# Fitting a minibinder to the strands of tripartite motif-containing protein 2

A protein surface that mixes hydrocarbon side chains, charges and backbone polar groups sets a binder a difficult problem: every group it covers gives up water and needs something suitable in return. The site considered here, built mostly of β-strands and loops, belongs to tripartite motif-containing protein 2 from Dreissena polymorpha, and the sequence used may represent a single domain. All structures and binding outcomes below come from computation, and none has been measured.

Target sequence: MIKGDANTCCITGICETASEALLITDQHNRKVKLLDRTYKVVAHYDLPNTPWSMCSIDSSLAAENMSNKEVHFIRVTNGQLIKDRILKLEHCCIGIAHQDSNLYITDGTALYHYTVNGTLVREMFRDTSGP

Starting binder, 90 residues: MHVQKILNQLNLLLQLLDGGNFVLKVEKDKDPSKPPRAIGVYTDKNGNYVAVRAKLSSEKAIDEMIDSIPNVSDKDKELMKSEVRKFISQ

Folding the sequences together gives this model.
């Protein structure tokens, strides 16, 4: 918890950046937080909506997704978090992963394959095997 | 099911959906001779962030890491162990 947090922290995403720094999403405070090697918050980025998940793209760029159909790309530079760009989706997103310049995004029932540039390649499958 | 899963070839992410303040990421090494690595983050009772890091070189290492997480139900712990074992065995 840091100054400016109105709510108890709720961590929903984590990824590593360069030099063993960590990025986490705090859903209830709508923030991305940058932690140093001692897990102290050294920077934060306020989000306009509720974050769900995060993945790293490379050592200085991460993507975090919000339920309002947006993926925000955030650059880590000199202990700061800087907006890079926003990808808008035609479906909700609650989970995101990256591999080899591809994004894999889920809305809870289907898995979608995107390029990192935001082009939908295909819906890979729809999972109906819940409870 | 209180644990949400996101999976690709090298990464498993597990997060508690309700009441939990914990996320766990498991990543396979590009070198298949090296063990998978885990990192998790939670908040302690004072609001400080605590990270757990482990090399998952054995079934015991998986169990010990997950069992060390405070305030997670036995049911959710067992589900997490199962998901990690499935991921590692792929």
């Amino acid at each position: 918890m840091i100054k400016g947090d109105a709510n108890t922290c709720c961590i929903t995403g984590i990824c590593e950046t360069a030099s063993e720094a960590l990025l986490i999403t705090d859903q209830h405070n709508r923030k991305v937080k940058l932690l140093d090697r001692t897990y102290k918050v050294v920077a934060h980025y306020d989000l306009p909506n509720t974050p769900w998940s995060m993945c790293s793209i490379d050592s200085s760029l991460a993507a975090e997704n919000m339920s309002n159909k947006e993926v925000h790309f955030i650059r880590v530079t000199n202990g700061q978090l800087i907006k890079d760009r926003i990808l808008k989706l035609e479906h909700c997103c609650i989970g995101i992963a990256h591999q080899d310049s591809n994004l894999y995004i889920t809305d809870g029932t289907a898995l979608y394959h995107y390029t990192v540039n935001g082009t939908l390649v295909r819906e890979m499958f729809r999972d109906t095997s819940g409870p | 099911m209180h644990v949400q899963k996101i999976l690709n070839q090298l990464n498993l992410l597990l997060q508690l959906l309700d009441g939990g303040n914990f996320v766990l990421k498991v990543e396979k090494d590009k070198d298949p001779s090296k063990p998978p690595r885990a990192i998790g983050v939670y908040t302690d009772k004072n609001g400080n962030y605590v990270a757990v890091r482990a090399k998952l070189s054995s079934e015991k290492a998986i169990d010990e890491m997950i069992d060390s997480i405070p305030n997670v139900s036995d049911k959710d712990k067992e589900l997490m162990k199962s998901e990690v074992r499935k991921f590692i065995s792929q």

Each mutant is compared with its parent, the best design so far. Substitutions always lie in the binder, and residues of the target are labelled as such.

## A loop and the central sheet

L17E places a charge in a binder loop, where the leucine has no lasting contact with the target. Bearing this substitution, the binder is predicted to bind with about unchanged strength, and the parent is retained. The pose shifts, but the glutamate also stays clear of the target, which probably explains the tolerance.

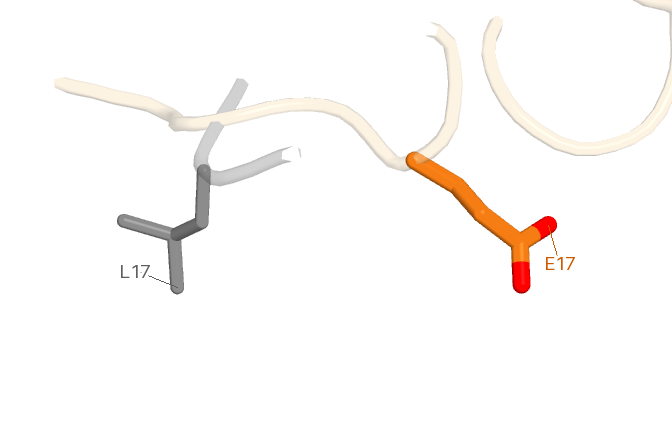
L17E, with the old binder laid onto the new pose, the old side chain gray and the new one orange; target residues, blue in the close-ups, are too distant to be drawn here. Each close-up shows one of several predicted models, with close polar atoms joined by dashes; the text goes by what most predictions agree on, which may be fewer bonds.

Y49R replaces a fifth-strand tyrosine that lies against target C9, I11, I24, K33, L35 and V41 and hydrogen-bonds to that lysine. Against the parent, the mutant loses heavily on predicted affinity, and no reliable pose emerges. Arginine likely suits this patch poorly, removing a broad ring and bringing positive charge to a mostly nonpolar surface beside a lysine.

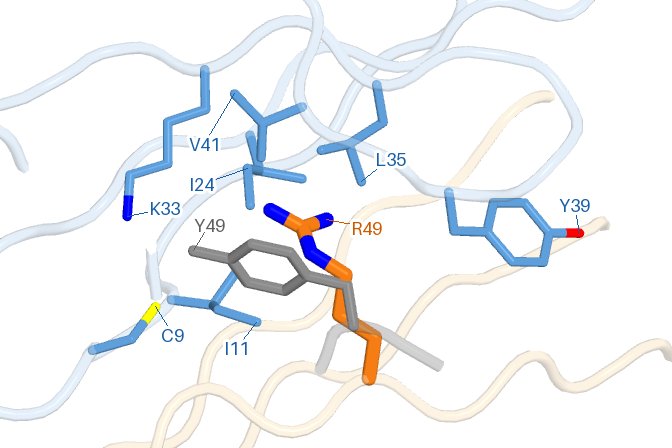
Y49R laid onto the parent's pose, with target C9, I11, I24, K33, L35, Y39 and V41.

Q15Y+K25F+I39F introduces aromatic rings on three strands. Binder Q15 grazes target T12, G13 and W52, binder K25 grazes target I14 and C15, and binder I39 rests on target I14 and L22. The predicted effect on binding is unfavorable. The new Y15, F25 and F39 meet target T12, I14 and E16, respectively. Trading aliphatic partners for a glutamate at position 39 may be costly, but the substitutions cannot be judged separately.

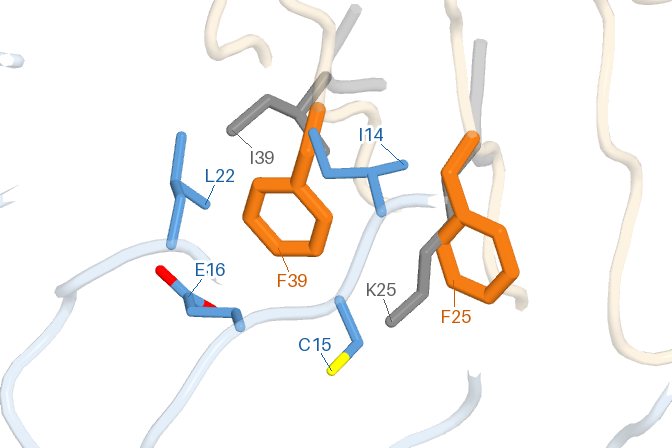
I39F and K25F, with target I14, C15, E16 and L22.

V41N alters a fourth-strand valine that sits against target I11 and I14. With this substitution, the binder is expected to bind far less strongly, and its placement becomes uncertain. An amide between isoleucines would probably lose its water without finding hydrogen-bond partners.

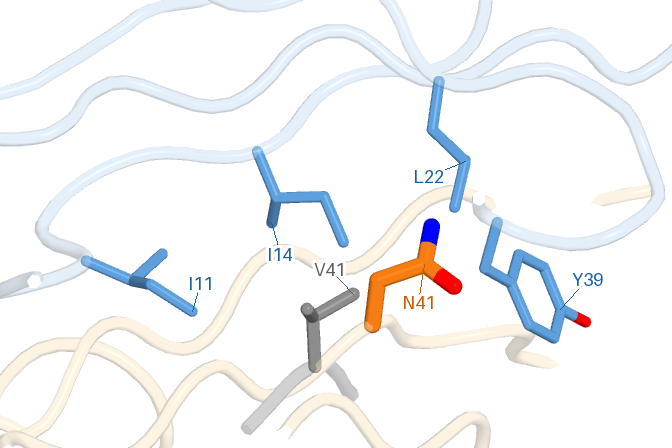
V41N laid onto the parent's pose, with target I11, I14, L22 and Y39.

R53L removes a fifth-strand arginine that forms a salt bridge with target E16 and a hydrogen bond to target Y39. The mutant falls far behind the parent in computed affinity and has no dependable pose. Leucine can make neither polar interaction, the likely source of the loss.

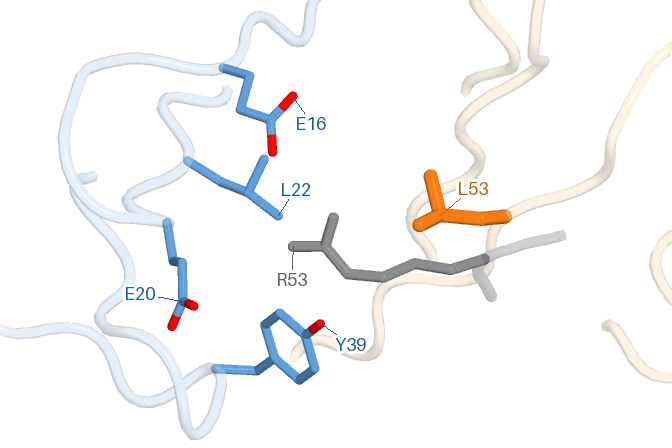
R53L, with target E16, E20, L22 and Y39.

V41T returns to the binder valine against target I11 and I14. The predicted effect is neutral, so valine stays. In a shifted pose, threonine keeps the contact with target I11, while binder R53 gains packing on target E20 and L22. Unlike asparagine, threonine shares valine's β-branched shape and retains a methyl group, which may make its polarity acceptable.

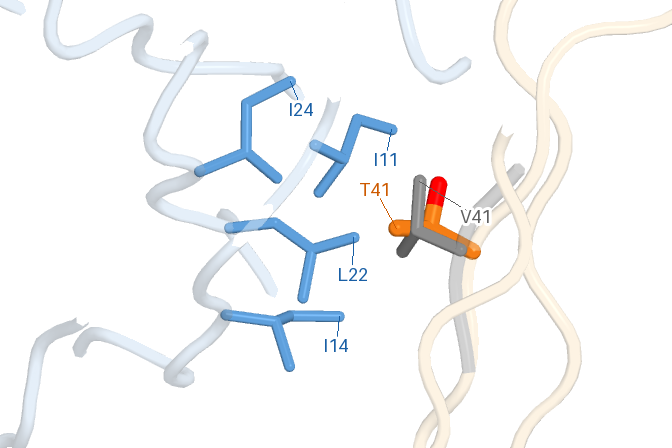
V41T, with target I11, I14, L22 and I24.

## The rim and the polar contacts

N48D changes a fifth-strand asparagine with no persistent target contact. Carrying it, the binder is predicted to bind more strongly, and this mutant becomes the parent. The aspartate just reaches target K40, and binder L10 gains contact with target Y104. Attraction between opposite charges is a plausible cause, although no salt bridge is established.

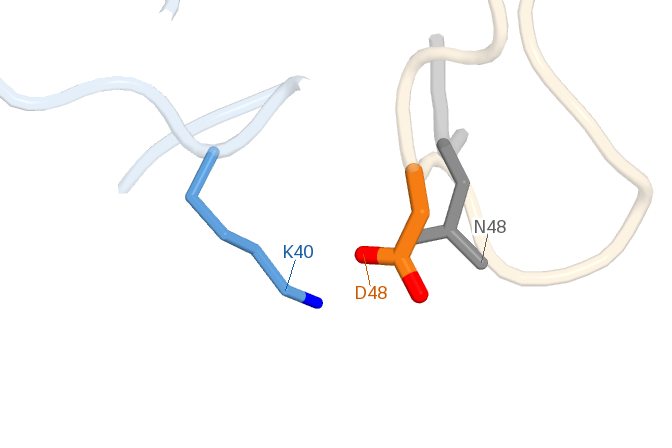
N48D, with target K40.

L13M alters a second-strand leucine that only brushes target T12. The mutant ties with the parent on modelled affinity and is not adopted. Methionine brushes target T12 and I14, while binder L10 loses touch with target A97 and Y104. Exchanging one marginal hydrophobic contact for another seems to matter little.

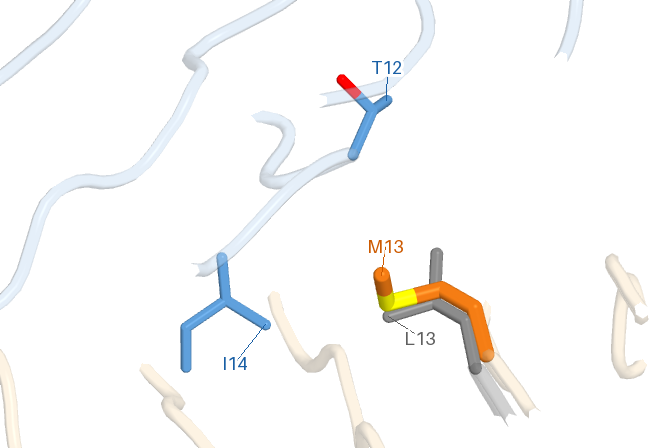
L13M, with target T12 and I14.

R53L is now made in the parent containing D48, where the arginine pairs with target E16 and hydrogen-bonds to target Y39 and the backbone of target E20. The prediction is unfavorable. Leucine rests on target Y39, and binder R37 takes over the salt bridge to target E16. That replacement may explain why the penalty is milder than before.

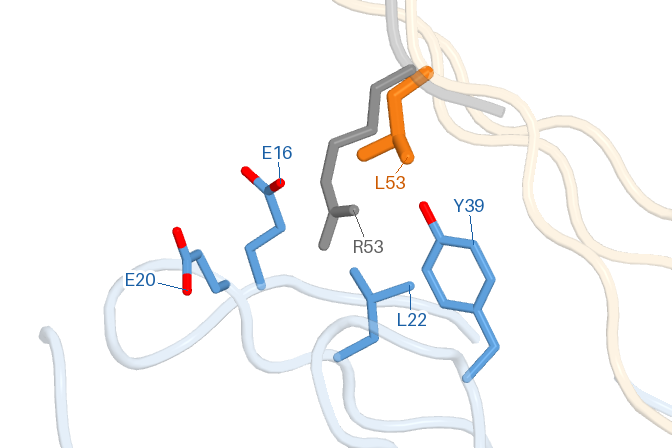
R53L, with target E16, E20, L22 and Y39.

K25I replaces a third-strand lysine that, in this parent, both lies against target I14 and hydrogen-bonds to its backbone. Bearing isoleucine, the binder is expected to bind much less strongly. Packing on target I14 survives, but the hydrogen bond disappears, as do binder L10's contacts with target A97 and Y104. Lysine apparently serves twice here, with a hydrocarbon stem for the side chain and an amino group for the backbone.

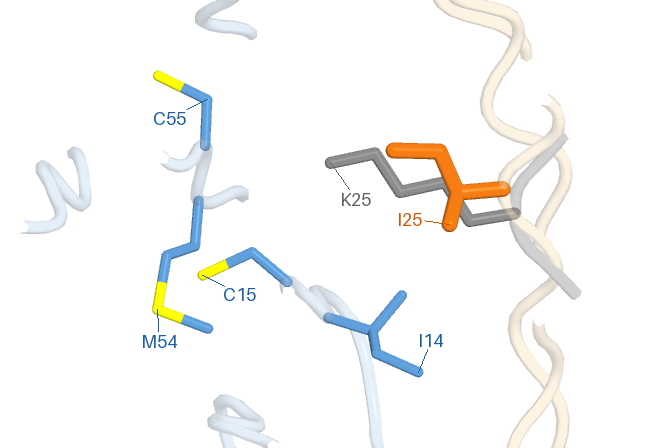
K25I, with target I14, C15, M54 and C55.

G40E adds a side chain to a fourth-strand glycine that lightly touches target I14. Against the parent, the mutant loses on predicted affinity. The glutamate finds no stable target partner, and binder L10 leaves target A97. The contacts do not explain the loss, though the new bulk might disturb the binder's own packing.

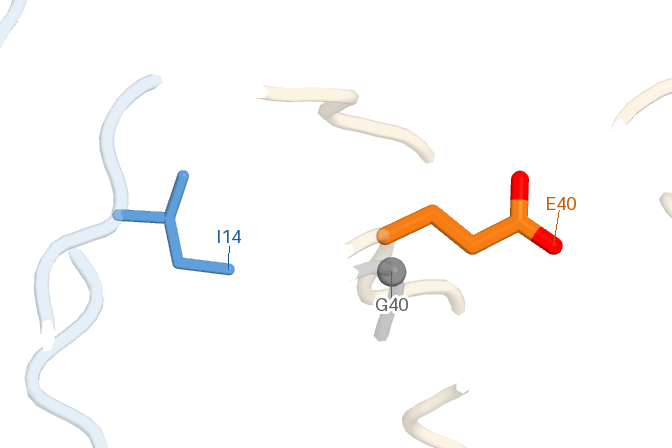
G40E, with target I14.

## The face of the sheet and its flanks

V23L+Y42W+Y49F changes three strands together. Binder V23 lies on target I11 and I14, binder Y42 has no regular contact, and binder Y49 covers the nonpolar patch while hydrogen-bonding to target K33. The computed effect on binding is favorable, and all three substitutions pass into the new parent. Binder L23 spans target I11, T12, G13 and I14, binder W42 skims target I11, and binder F49 keeps the tyrosine's packing without its hydrogen bond. No substitution can be credited alone, but the hydroxyl at position 49 appears dispensable in this combination.

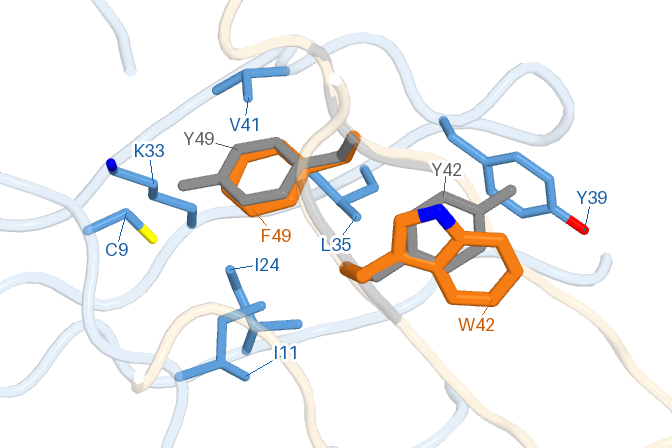
Y49F and Y42W, with target C9, I11, I24, K33, L35, Y39 and V41.

L10Y enlarges a second-strand leucine that contacts target A97 and Y104. With this substitution, predicted binding is far weaker. The tyrosine lies against target Q99 instead, suggesting that the ring does not fit the space leucine occupies.

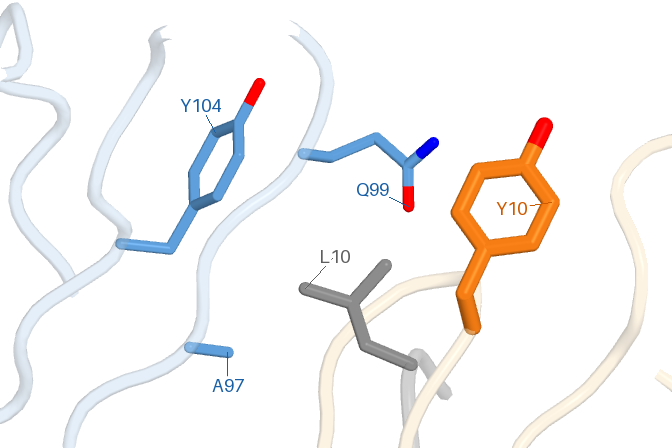
L10Y, with target A97, Q99 and Y104.

N21Y replaces a third-strand asparagine in glancing contact with target C9, C10 and I11. The mutant beats the parent on predicted affinity and takes its place. The ring settles on target C10 and H28, and the pose shifts: binder Q4 hydrogen-bonds to the backbone of target I94, and binder I6 meets target G95 and I96. Binder L10 gives up target A97 and Y104. The likely benefit combines new ring packing with better seating of the first strand.

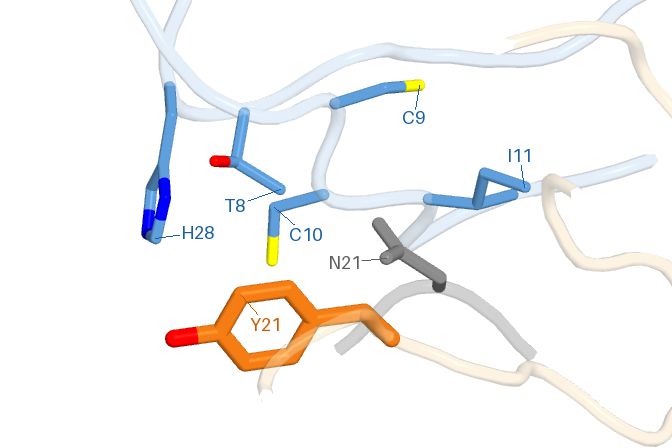
N21Y, with target T8, C9, C10, I11 and H28.

L7F+Y21N+I39V alters binder L7, a loop residue against target Y104, binder Y21, on target C10 and H28, and binder I39, on target I14 and L22. The predicted effect is strongly unfavorable. Binder V39 keeps the same partners, but F7 has none and N21 only skims target C9 and I11. The pose moves, breaking binder Q4's hydrogen bond and binder I6's contacts with target I96 and A97. Reversing N21Y probably contributes, though the other substitutions may share the cost.

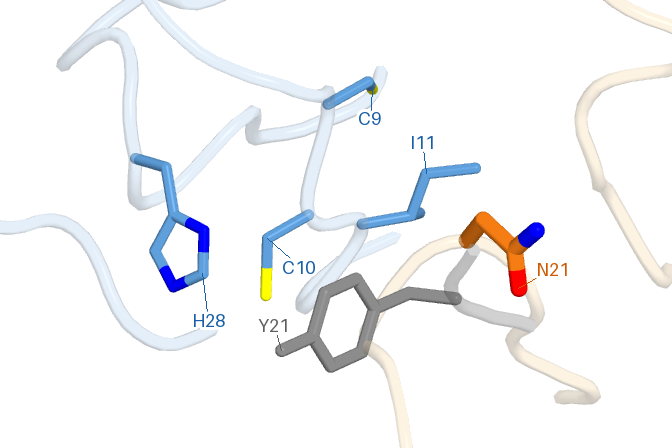
Y21N, with target C9, C10, I11 and H28.

T43V exchanges a hydroxyl for a methyl group on a fourth-strand threonine that touches target C9. Bearing it, the binder is modelled as binding much less strongly. Valine contacts target I11 instead, and in the altered pose binder Q4 and I6 lose their hold on target I94, G95 and I96. Fresh contacts, including binder V3 on target F125, evidently do not compensate. Why so small a change moves the binder is unclear.

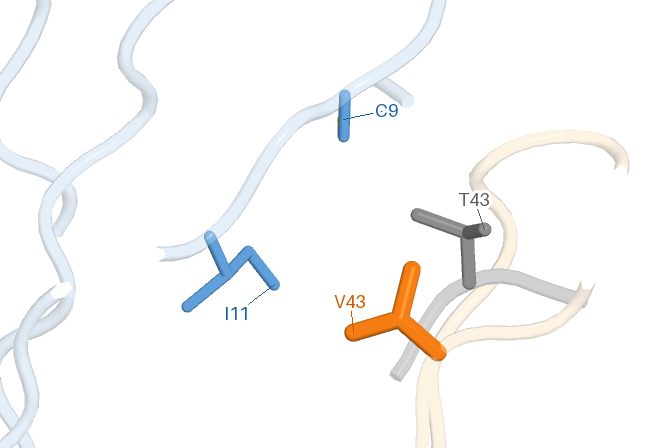
T43V, with the old binder laid onto the new pose, beside target C9 and I11.

L13Q+L17E+Y21N changes binder L13, which grazes target I11 and T12, binder L17, which is away from the target, and binder Y21, against target C10 and H28. The mutant loses by a wide margin on predicted affinity. Binder Q13 hydrogen-bonds to the backbone of target I11, E17 remains unpaired and N21 hardly reaches the target. The pose shifts, first-strand contacts are lost, and binder E27 approaches the like charge of target E16. Removal of the ring is again a likely contributor, though it is not isolated here.

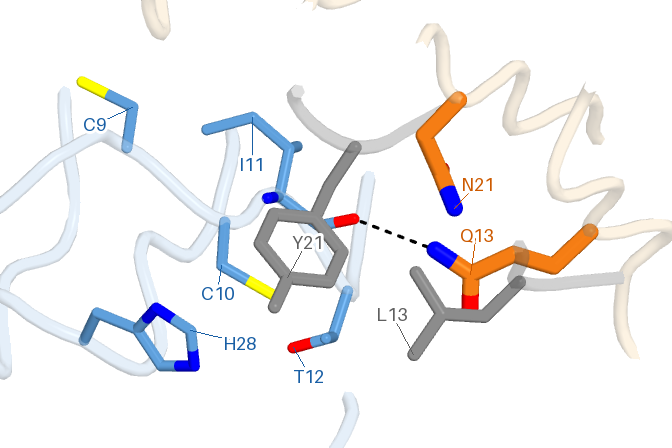
Y21N and L13Q, with target C9, C10, I11, T12 and H28.

L7F alone changes the loop leucine that rests on target Y104. The computed effect is neutral, and the parent stands. Phenylalanine contacts target Q99 and Y104, and binder Q9 gains packing on target A97, without evident benefit. This tolerance suggests that L7F by itself does not account for the loss in L7F+Y21N+I39V.

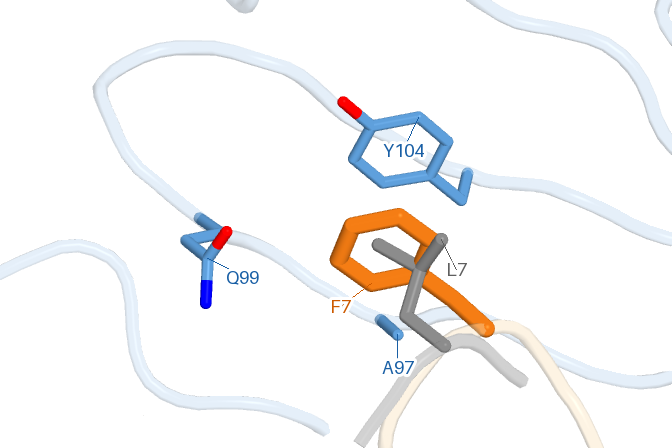
L7F, with target A97, Q99 and Y104.

## The resulting design

The best design overall carries N21Y+V23L+Y42W+N48D+Y49F. It is predicted to bind far better than the starting binder, and its interface is modelled with confidence.

Final binder: MHVQKILNQLNLLLQLLDGGYFLLKVEKDKDPSKPPRAIGVWTDKNGDFVAVRAKLSSEKAIDEMIDSIPNVSDKDKELMKSEVRKFISQ

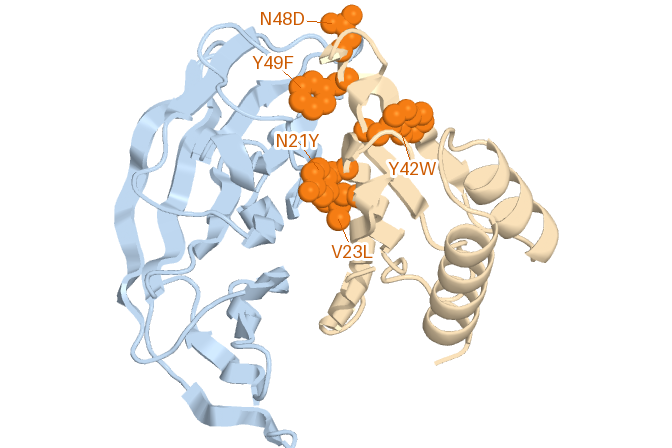
The final complex, with the target pale blue, the binder pale orange and side chains that differ from the start as orange spheres.

## What the target asks of a binder

The predictions favor a nonpolar center. Binder position 49 suits an aromatic ring over target C9, I11, I24, K33, L35 and V41. Aliphatic side chains at binder positions 23, 39 and 41 cover target I11, I14 and L22, with valine or the similarly shaped threonine acceptable at 41. Tyrosine at binder position 21 adds packing on target C10 and H28 and goes with a pose in which binder Q4 and I6 engage the target strand from I94 to A97.

Around this center, the predictions favor specific polar partners: binder R53 for target E16 and Y39, binder K25 for the backbone of target I14, and binder D48 near target K40. They also favor keeping binder L10, G40 and T43, while the substitutions tried at binder positions 7, 13 and 17 make little difference on their own.

The changes to avoid are arginine at binder position 49, asparagine at 41, tyrosine at 10, glutamate at 40, and purely hydrophobic replacements at 25, 43 or 53. In these models, added hydrophobic surface is no substitute for a well-placed polar group.